User: The target is a HypC/HybG/HupF family hydrogenase formation chaperone from bacteria, and the binder is a nanobody, numbered by simple count along its chain rather than by an antibody scheme.
Target sequence: MCLAIPGKIISFEHLKDSPLMAKVSFGGIVKSVCMDWLPDSQVGDYVMVHVGYAISKVDEDEAEETLRLVKEMENQLNNDLNNN
Starting nanobody: QVQLVESGGGSVQAGGSLRLSCAASGNTAFILTAGWFRQGPGKEREGVASIRTRNGRTYYTDSVKGRFTISQDNAKNTIYLQMNSLKPEDTAMYFCAGSLIVLRSLGRPEFYAYWGRGTQVTVSS

Computed backbone of the complex, before any changes:
Amino acid sequence: MCLAIPGKIISFEHLKDSPLMAKVSFGGIVKSVCMDWLPDSQVGDYVMVHVGYAISKVDEDEAEETLRLVKEMENQLNNDLNNN
Amino acid sequence: QVQLVESGGGSVQAGGSLRLSCAASGNTAFILTAGWFRQGPGKEREGVASIRTRNGRTYYTDSVKGRFTISQDNAKNTIYLQMNSLKPEDTAMYFCAGSLIVLRSLGRPEFYAYWGRGTQVTVSS
Repeated sequence: MCLAIPGKIISFEHLKDSPLMAKVSFGGIVKSVCMDWLPDSQVGDYVMVHVGYAISKVDEDEAEETLRLVKEMENQLNNDLNNN
Repeated sequence: QVQLVESGGGSVQAGGSLRLSCAASGNTAFILTAGWFRQGPGKEREGVASIRTRNGRTYYTDSVKGRFTISQDNAKNTIYLQMNSLKPEDTAMYFCAGSLIVLRSLGRPEFYAYWGRGTQVTVSS
């Protein structure tokens, strides 16, 4: 489980007797992530995730440019496959 | 998978120059920022220089500005660090690193997903 693209916190889950969890979106794919290492995080924050844990906050502008470029690269690959 | 391999380290007298190379192999298209870090004896690892691979924008720590130049050769998947006017304080293990994030600064080590093994640079007075 390597470091990946930044994920955006979309909501928090707080169940009794369980770790603080958040739903985090990675380019539209949503996963549950443990937030115990970043308890001051808020909805809309971008985070780096490693092995199911959020380990660092990422600057909003850096995260958004990263995600834009990743999407652009994915669209180019899809266009190449579809046009051939 | 990305592998990073540094070369070009060695010993040099103060005032001298060295050029470090970092050859990248594997699935390198998603490395959006590449950089050089260094760690001296008893010190924390610190950023030295970084380059945004898609537009060539560079960043440097203050202590190396005007002396060090980071560059890239995308055809060879290689990042360079030209180190001029070397000082004993530049003595360190130098690491090449690659990030999946666009960084608008040197960034912190945890933002870099790939690391080389390091190459030693020793500058004697």
All structures here are modelled, and every change in binding is a computer's score of a predicted interface, not a measurement. The first mutant carries three swaps in CDR3: Val102Leu, Leu103Phe and Phe111Tyr. How does it do?

Expert: It comes out behind the starting design in the prediction, so the start remains the best design so far. In that design, the binder's Val102 packs against the target's Glu65, and its backbone hydrogen-bonds to the target's Thr66. Leu103 only grazes Glu62, while Phe111 rests on Met48 and Ser56. The model can't place the mutant reliably, so its new contacts can't be read. Larger side chains at 102 and 103 may crowd a close-fitting loop, but the three swaps aren't separated.

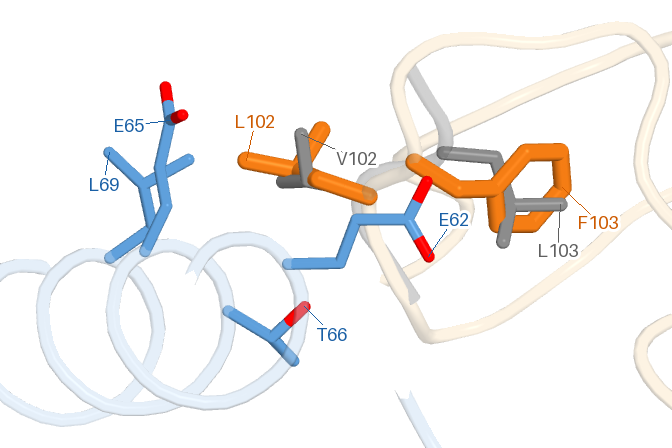
Val102Leu and Leu103Phe laid onto the earlier design's pose, with old side chains in gray, new ones in orange, and the target's Glu62, Glu65, Thr66 and Leu69 in blue. The close-ups each come from a single predicted structure, whose polar contacts are dashed; a bond that most other predictions lack is treated as absent in the text.

User: Next, a mutant that touches all three loops: Ala29Ile in CDR1, Arg54Ser in CDR2 and Leu103Ile in CDR3.

Expert: This one is also inferior by the score, and none of its swaps is kept. Before the change, Arg54 lays its long side chain on the target's Leu69, while Ala29 and Leu103 make only slight contact, with Met73 and Glu62 respectively. The mutant's pose is too uncertain to show what replaces them. Serine is much shorter than arginine, so lost packing on Leu69 is a plausible part of the drop, though the other two swaps could share the blame.

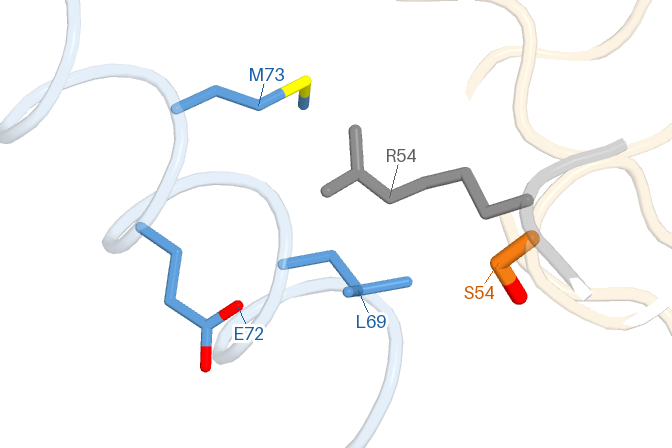
Arg54Ser near the target's Leu69, Glu72 and Met73.

User: Now a single swap, Leu100Gln in CDR3, trading a greasy side chain for a polar one.

Expert: The prediction hardly moves, and the best design so far keeps Leu100. Leucine packs on the target's Ala4; glutamine's side chain instead hydrogen-bonds to Ala4's backbone. Around it, the binder's Val102 gains packing on Thr66, while Leu32 loses Leu69 and Ile101 loses Pro6. The likely reading is a trade, with a new polar contact offsetting lost nonpolar ones.

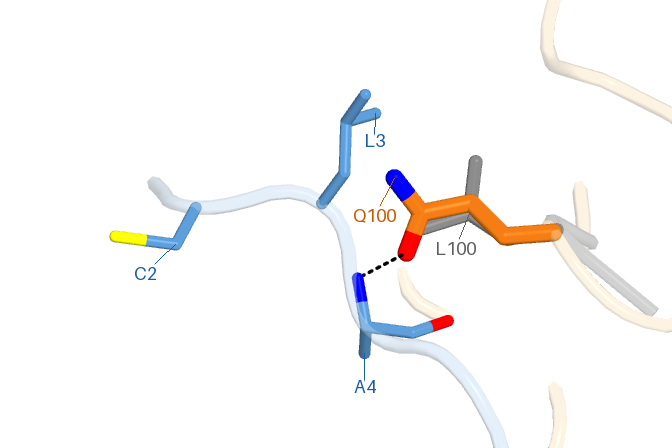
Leu100Gln beside the target's Cys2, Leu3 and Ala4.

User: What about the neighbours, Ile101Tyr together with Val102Thr?

Expert: The pair is predicted to diminish binding, so both original residues stay. Ile101 packs on the target's Pro6 and Met48, a nonpolar spot, and Val102 holds its place against Glu65 and Thr66. With both changed, the model no longer gives a pose worth reading. Tyrosine is bulkier and more polar than isoleucine, which may suit that spot poorly, but the threonine swap can't be ruled out as the cause.

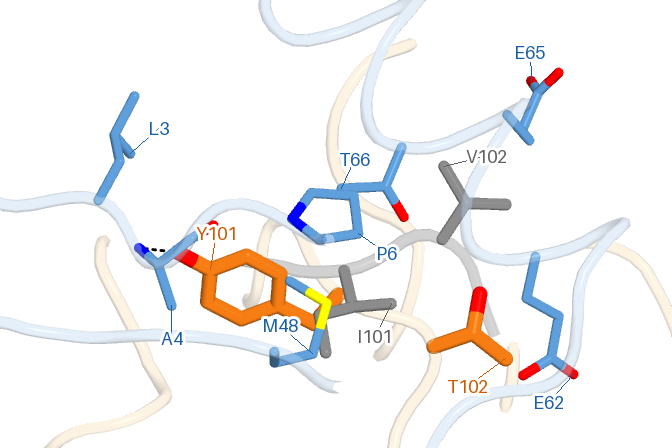
Ile101Tyr and Val102Thr near the target's Leu3, Ala4, Pro6, Met48, Glu62, Glu65 and Thr66.

User: Arg104Lys, also in CDR3, keeps the positive charge but changes the side chain that carries it.

Expert: That swap is predicted to boost binding, and Lys104 is carried forward into the best design so far. Arg104 forms a salt bridge with the target's Glu65. Lys104 forms one with Asp61 instead, and still packs on Glu62 and hydrogen-bonds to it through its backbone. A positive charge suits this acidic stretch of helix either way; the contacts alone don't explain why lysine scores higher.

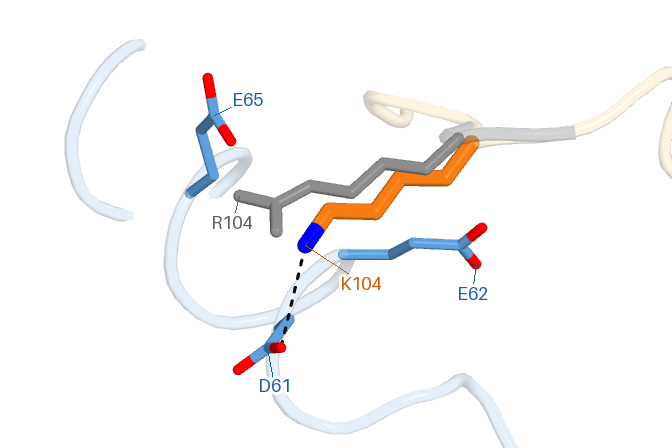
Arg104Lys facing the target's Asp61, Glu62 and Glu65.

User: With Lys104 in place, try Arg54Gln in CDR2 on its own.

Expert: It falls far behind in the prediction, and Arg54 stays. The arginine packs on the target's Leu69; the glutamine mutant has no dependable pose, so its contacts are unknown. Glutamine is shorter and uncharged, and may cover Leu69 less well. Since this is a lone swap, the predicted loss belongs to it, at least in this version of the binder.

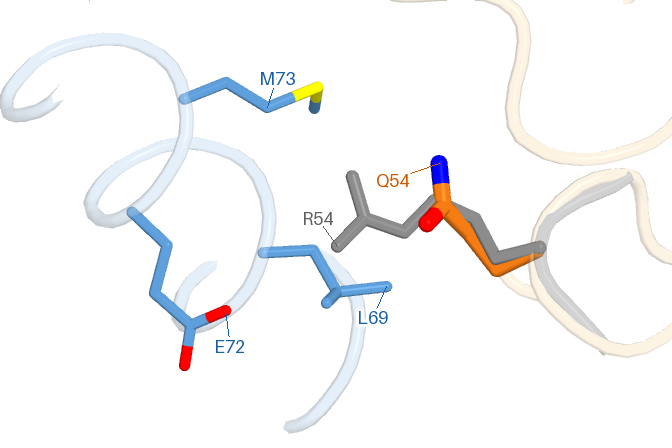
Arg54Gln laid onto the earlier design's pose, near the target's Leu69, Glu72 and Met73.

User: The next mutant pairs Leu32Tyr in CDR1 with Leu103Gly in CDR3.

Expert: By the score it is greatly inferior, and neither swap is kept. Leu32 packs on the target's Thr66 and Leu69, whereas Leu103 offers only a light touch on Glu62. The mutant can't be placed with confidence. Tyrosine brings a polar hydroxyl to a largely nonpolar patch, and glycine removes a side chain and loosens the loop; either could hurt, and the pair doesn't say which does.

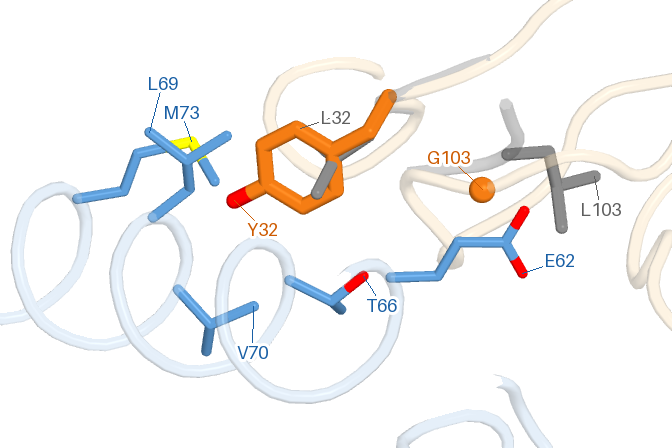
Leu32Tyr and Leu103Gly laid onto the earlier design's pose, near the target's Glu62, Thr66, Leu69, Val70 and Met73.

User: Back to position 102, this time alone: Val102Gly.

Expert: Binding is predicted to diminish sharply, so Val102 remains. It packs on the target's Glu65 and bonds through its backbone to Thr66, but the glycine mutant yields no trustworthy pose in which to look for either contact. Glycine has no side chain to pack and makes a loop more flexible, a reasonable explanation for the fall.

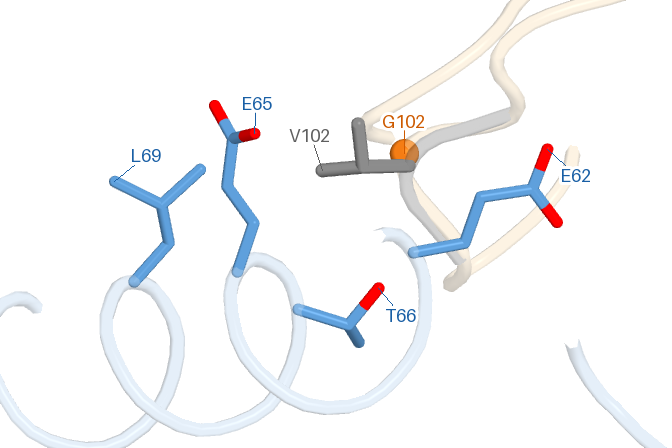
Val102Gly laid onto the earlier design's pose, near the target's Glu62, Glu65, Thr66 and Leu69.

User: And Val102Ala, which leaves a small side chain there?

Expert: The score stays about level, and valine is retained. Ala102 keeps both contacts: packing on the target's Glu65 and the backbone hydrogen bond to Thr66. It seems that a small nonpolar side chain is enough here, and that valine's extra bulk adds little.

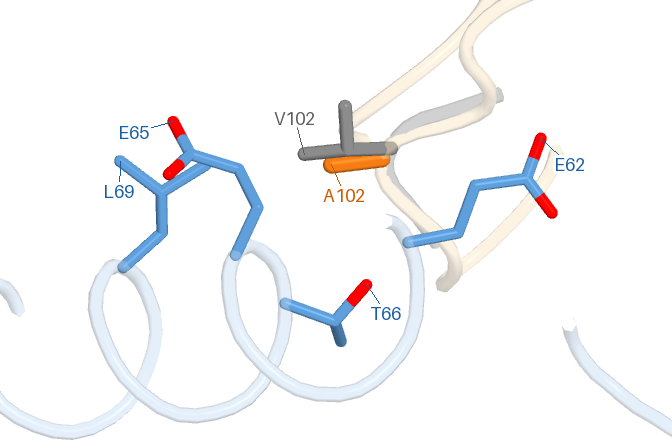
Val102Ala with the target's Glu62, Glu65, Thr66 and Leu69.

User: Two more CDR3 swaps, then: Ile101Val and Arg108Tyr.

Expert: Together they land far behind in the prediction, and the best design so far is unchanged. In it, Ile101 packs on the target's Pro6, Met48 and Val58, while Arg108 makes only passing contact with Ser56 and Lys57. No reliable pose comes back for the mutant. Valine is smaller than isoleucine and may fill that nonpolar spot less fully, but replacing Arg108 could matter as much.

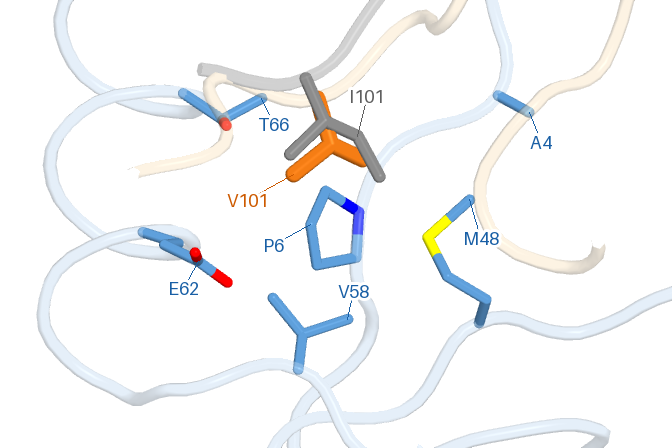
Ile101Val near the target's Ala4, Pro6, Met48, Val58, Glu62 and Thr66.

User: Position 102 once more, with Val102Pro.

Expert: This swap is far inferior by the score, and valine holds its place again. What is at stake is the same packing on the target's Glu65 and the same backbone bond to Thr66, and the model can't settle on a pose that shows their fate. Proline's ring restricts the backbone, so it may not allow the loop shape that valine and alanine share.

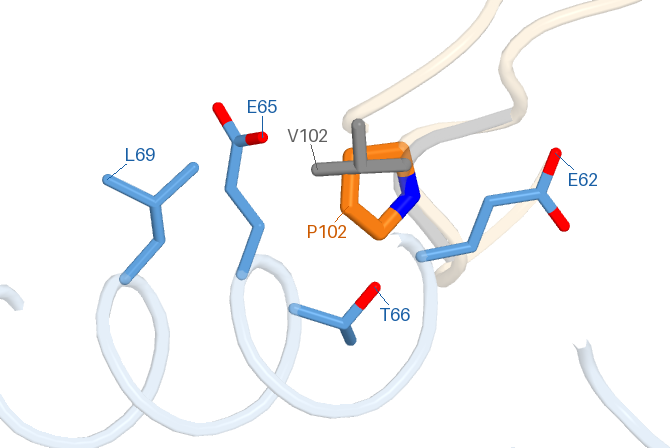
Val102Pro laid onto the earlier design's pose, near the target's Glu62, Glu65, Thr66 and Leu69.

User: A triple mutant next: Phe30Tyr in CDR1, with Ile101Met and Phe111Leu in CDR3.

Expert: It comes out ahead in the prediction, and all three swaps are carried forward. Tyr30 packs on the target's Met73 just as Phe30 did. Met101 keeps Pro6, Met48 and Val58 and adds Glu62 and Thr66. Leu111 stays on Met48 but exchanges Ser56 for Val58. Methionine's long, flexible nonpolar side chain probably helps it reach more of the surface, though the gain belongs to the trio and can't be credited to one member.

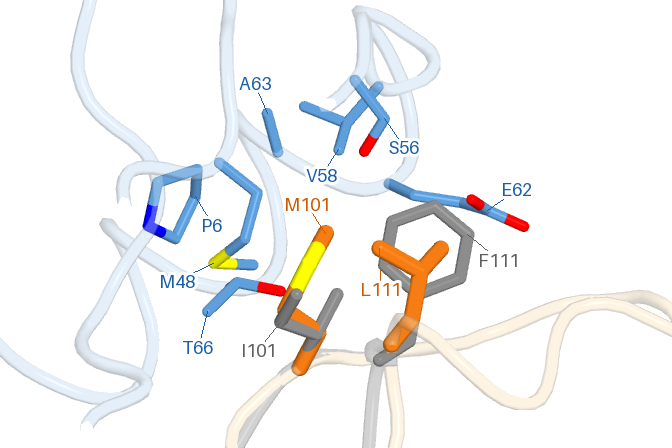
Ile101Met and Phe111Leu with the target's Pro6, Met48, Ser56, Val58, Glu62, Ala63 and Thr66.

User: On top of that, Leu32Phe in CDR1 and Glu110Asp in CDR3.

Expert: The pair is predicted to boost binding by a large margin, and both swaps join the best design so far. Phe32 keeps Leu32's packing on the target's Thr66 and Leu69 and adds Val70. Asp110 retains a faint contact with Ser56 but loses the one Glu110 had with Leu3. Elsewhere, Leu100 now packs on Leu3, Met101 trades Thr66 for Ala63, and Arg108's side chain hydrogen-bonds to the backbone of Lys57. A broad aromatic ring suits the nonpolar helix face, which may explain part of the gain, but the two swaps weren't tested apart.

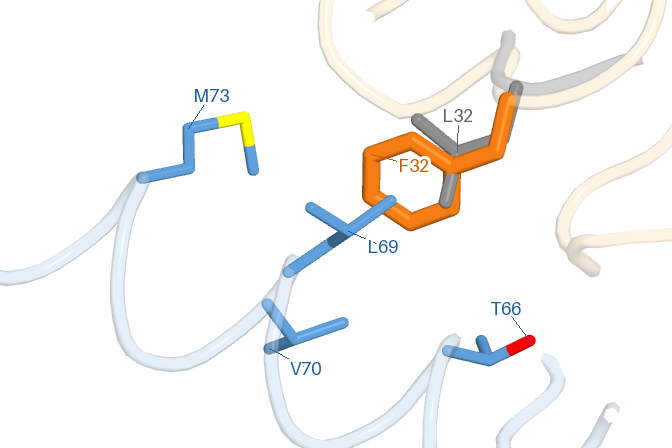
Leu32Phe against the target's Thr66, Leu69, Val70 and Met73.

User: Now three swaps at once: Asn55Asp in CDR2, Pro109Gly and Ala113Val in CDR3.

Expert: The mutant drops far behind in the prediction, and none of the three is kept. Curiously, these positions make no steady contact with the target before or after. The losses lie elsewhere: Arg52 and Lys104 each give up a salt bridge with Glu65, and Leu111 no longer packs on Val58. One possible cause is glycine loosening the loop where proline had stiffened it, but the contacts don't single out a swap.

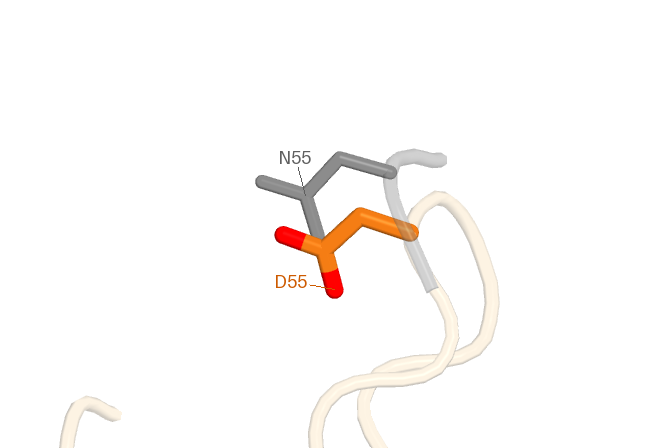
Asn55Asp in CDR2, with no target residue close enough to be drawn.

User: Asn55Asp again, this time with Arg54Gln.

Expert: There is no real change by the score, so Arg54 and Asn55 stay. Arg54 packs on the target's Leu69 and Met73; Gln54 keeps only Leu69. Asp55 puts a negative charge near the target's Glu65, which should be mildly unfavorable. The contacts therefore don't explain why the score holds, nor why Arg54Gln cost so much when tried alone in the earlier background.

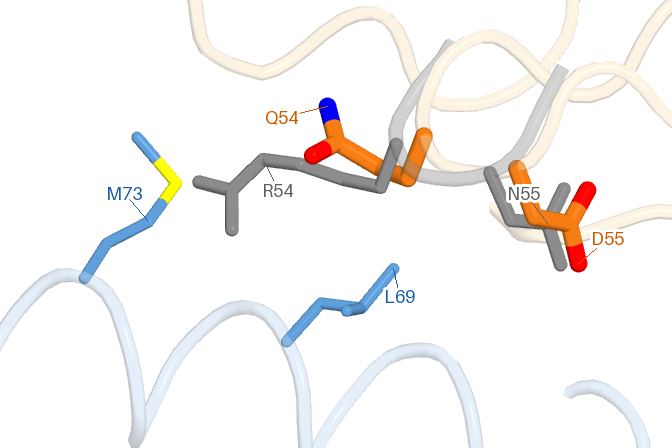
Arg54Gln and Asn55Asp near the target's Leu69 and Met73.

User: And Ala29Leu in CDR1, with Asn55Asp and Pro109Gly?

Expert: That mutant is far inferior by the score, and the best design so far stands. Leu29 does pack on the target's Met73, where Ala29 only brushed it. But Arg52 loses its salt bridge with Glu65, and Lys104 loses its salt bridges with both Asp61 and Glu65, keeping only packing on Asp61 as something new. Extra nonpolar contact at the edge apparently doesn't make up for lost charge pairing, whichever swap causes it.

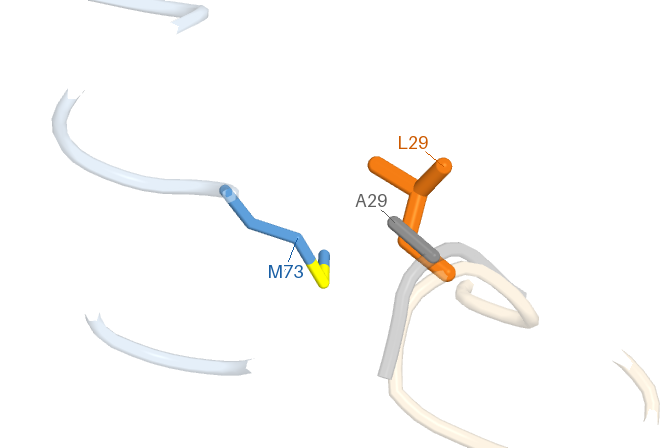
Ala29Leu beside the target's Met73.

User: So which design finishes on top, and what does it look like?

Expert: The best overall is the mutant that added Leu32Phe and Glu110Asp. Relative to the start it also carries Phe30Tyr, Ile101Met, Arg104Lys and Phe111Leu, and it is predicted to bind far better than the start.
Final nanobody: QVQLVESGGGSVQAGGSLRLSCAASGNTAYIFTAGWFRQGPGKEREGVASIRTRNGRTYYTDSVKGRFTISQDNAKNTIYLQMNSLKPEDTAMYFCAGSLMVLKSLGRPDLYAYWGRGTQVTVSS

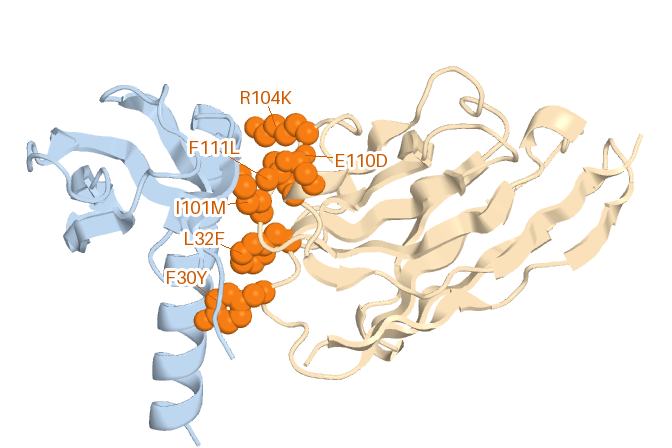
The whole final complex, target in pale blue and nanobody in pale orange, with the side chains that differ from the start as orange spheres.

User: What does this target want from a binder?

Expert: The predictions favor nonpolar side chains facing the target's Leu69, Val70 and Met73, supplied by Tyr30 and Phe32, with Arg54 lying across Leu69 and Met73. Phe32 arrived with another swap, so its own share is unproven. Arg54 looks worth keeping, although glutamine cost nothing in one later pairing.

They also favor positive charge opposite the acidic helix: Lys104 for Asp61 and Glu65, and Arg52 for Glu65. Lysine at 104 is the one improvement isolated by a single swap.

In CDR3, position 102 wants a small side chain such as valine or alanine, with glycine and proline best avoided. Position 101 seems to suit a long, flexible nonpolar residue, methionine, near Met48 and Val58, and leucine at 111 fits beside Val58; both came in as part of a group. Position 100 tolerates leucine or glutamine.

Finally, the predictions advise caution with Pro109Gly, which appears in two mutants that fell far behind, though never alone. Residues that don't touch the target may still matter to those that do.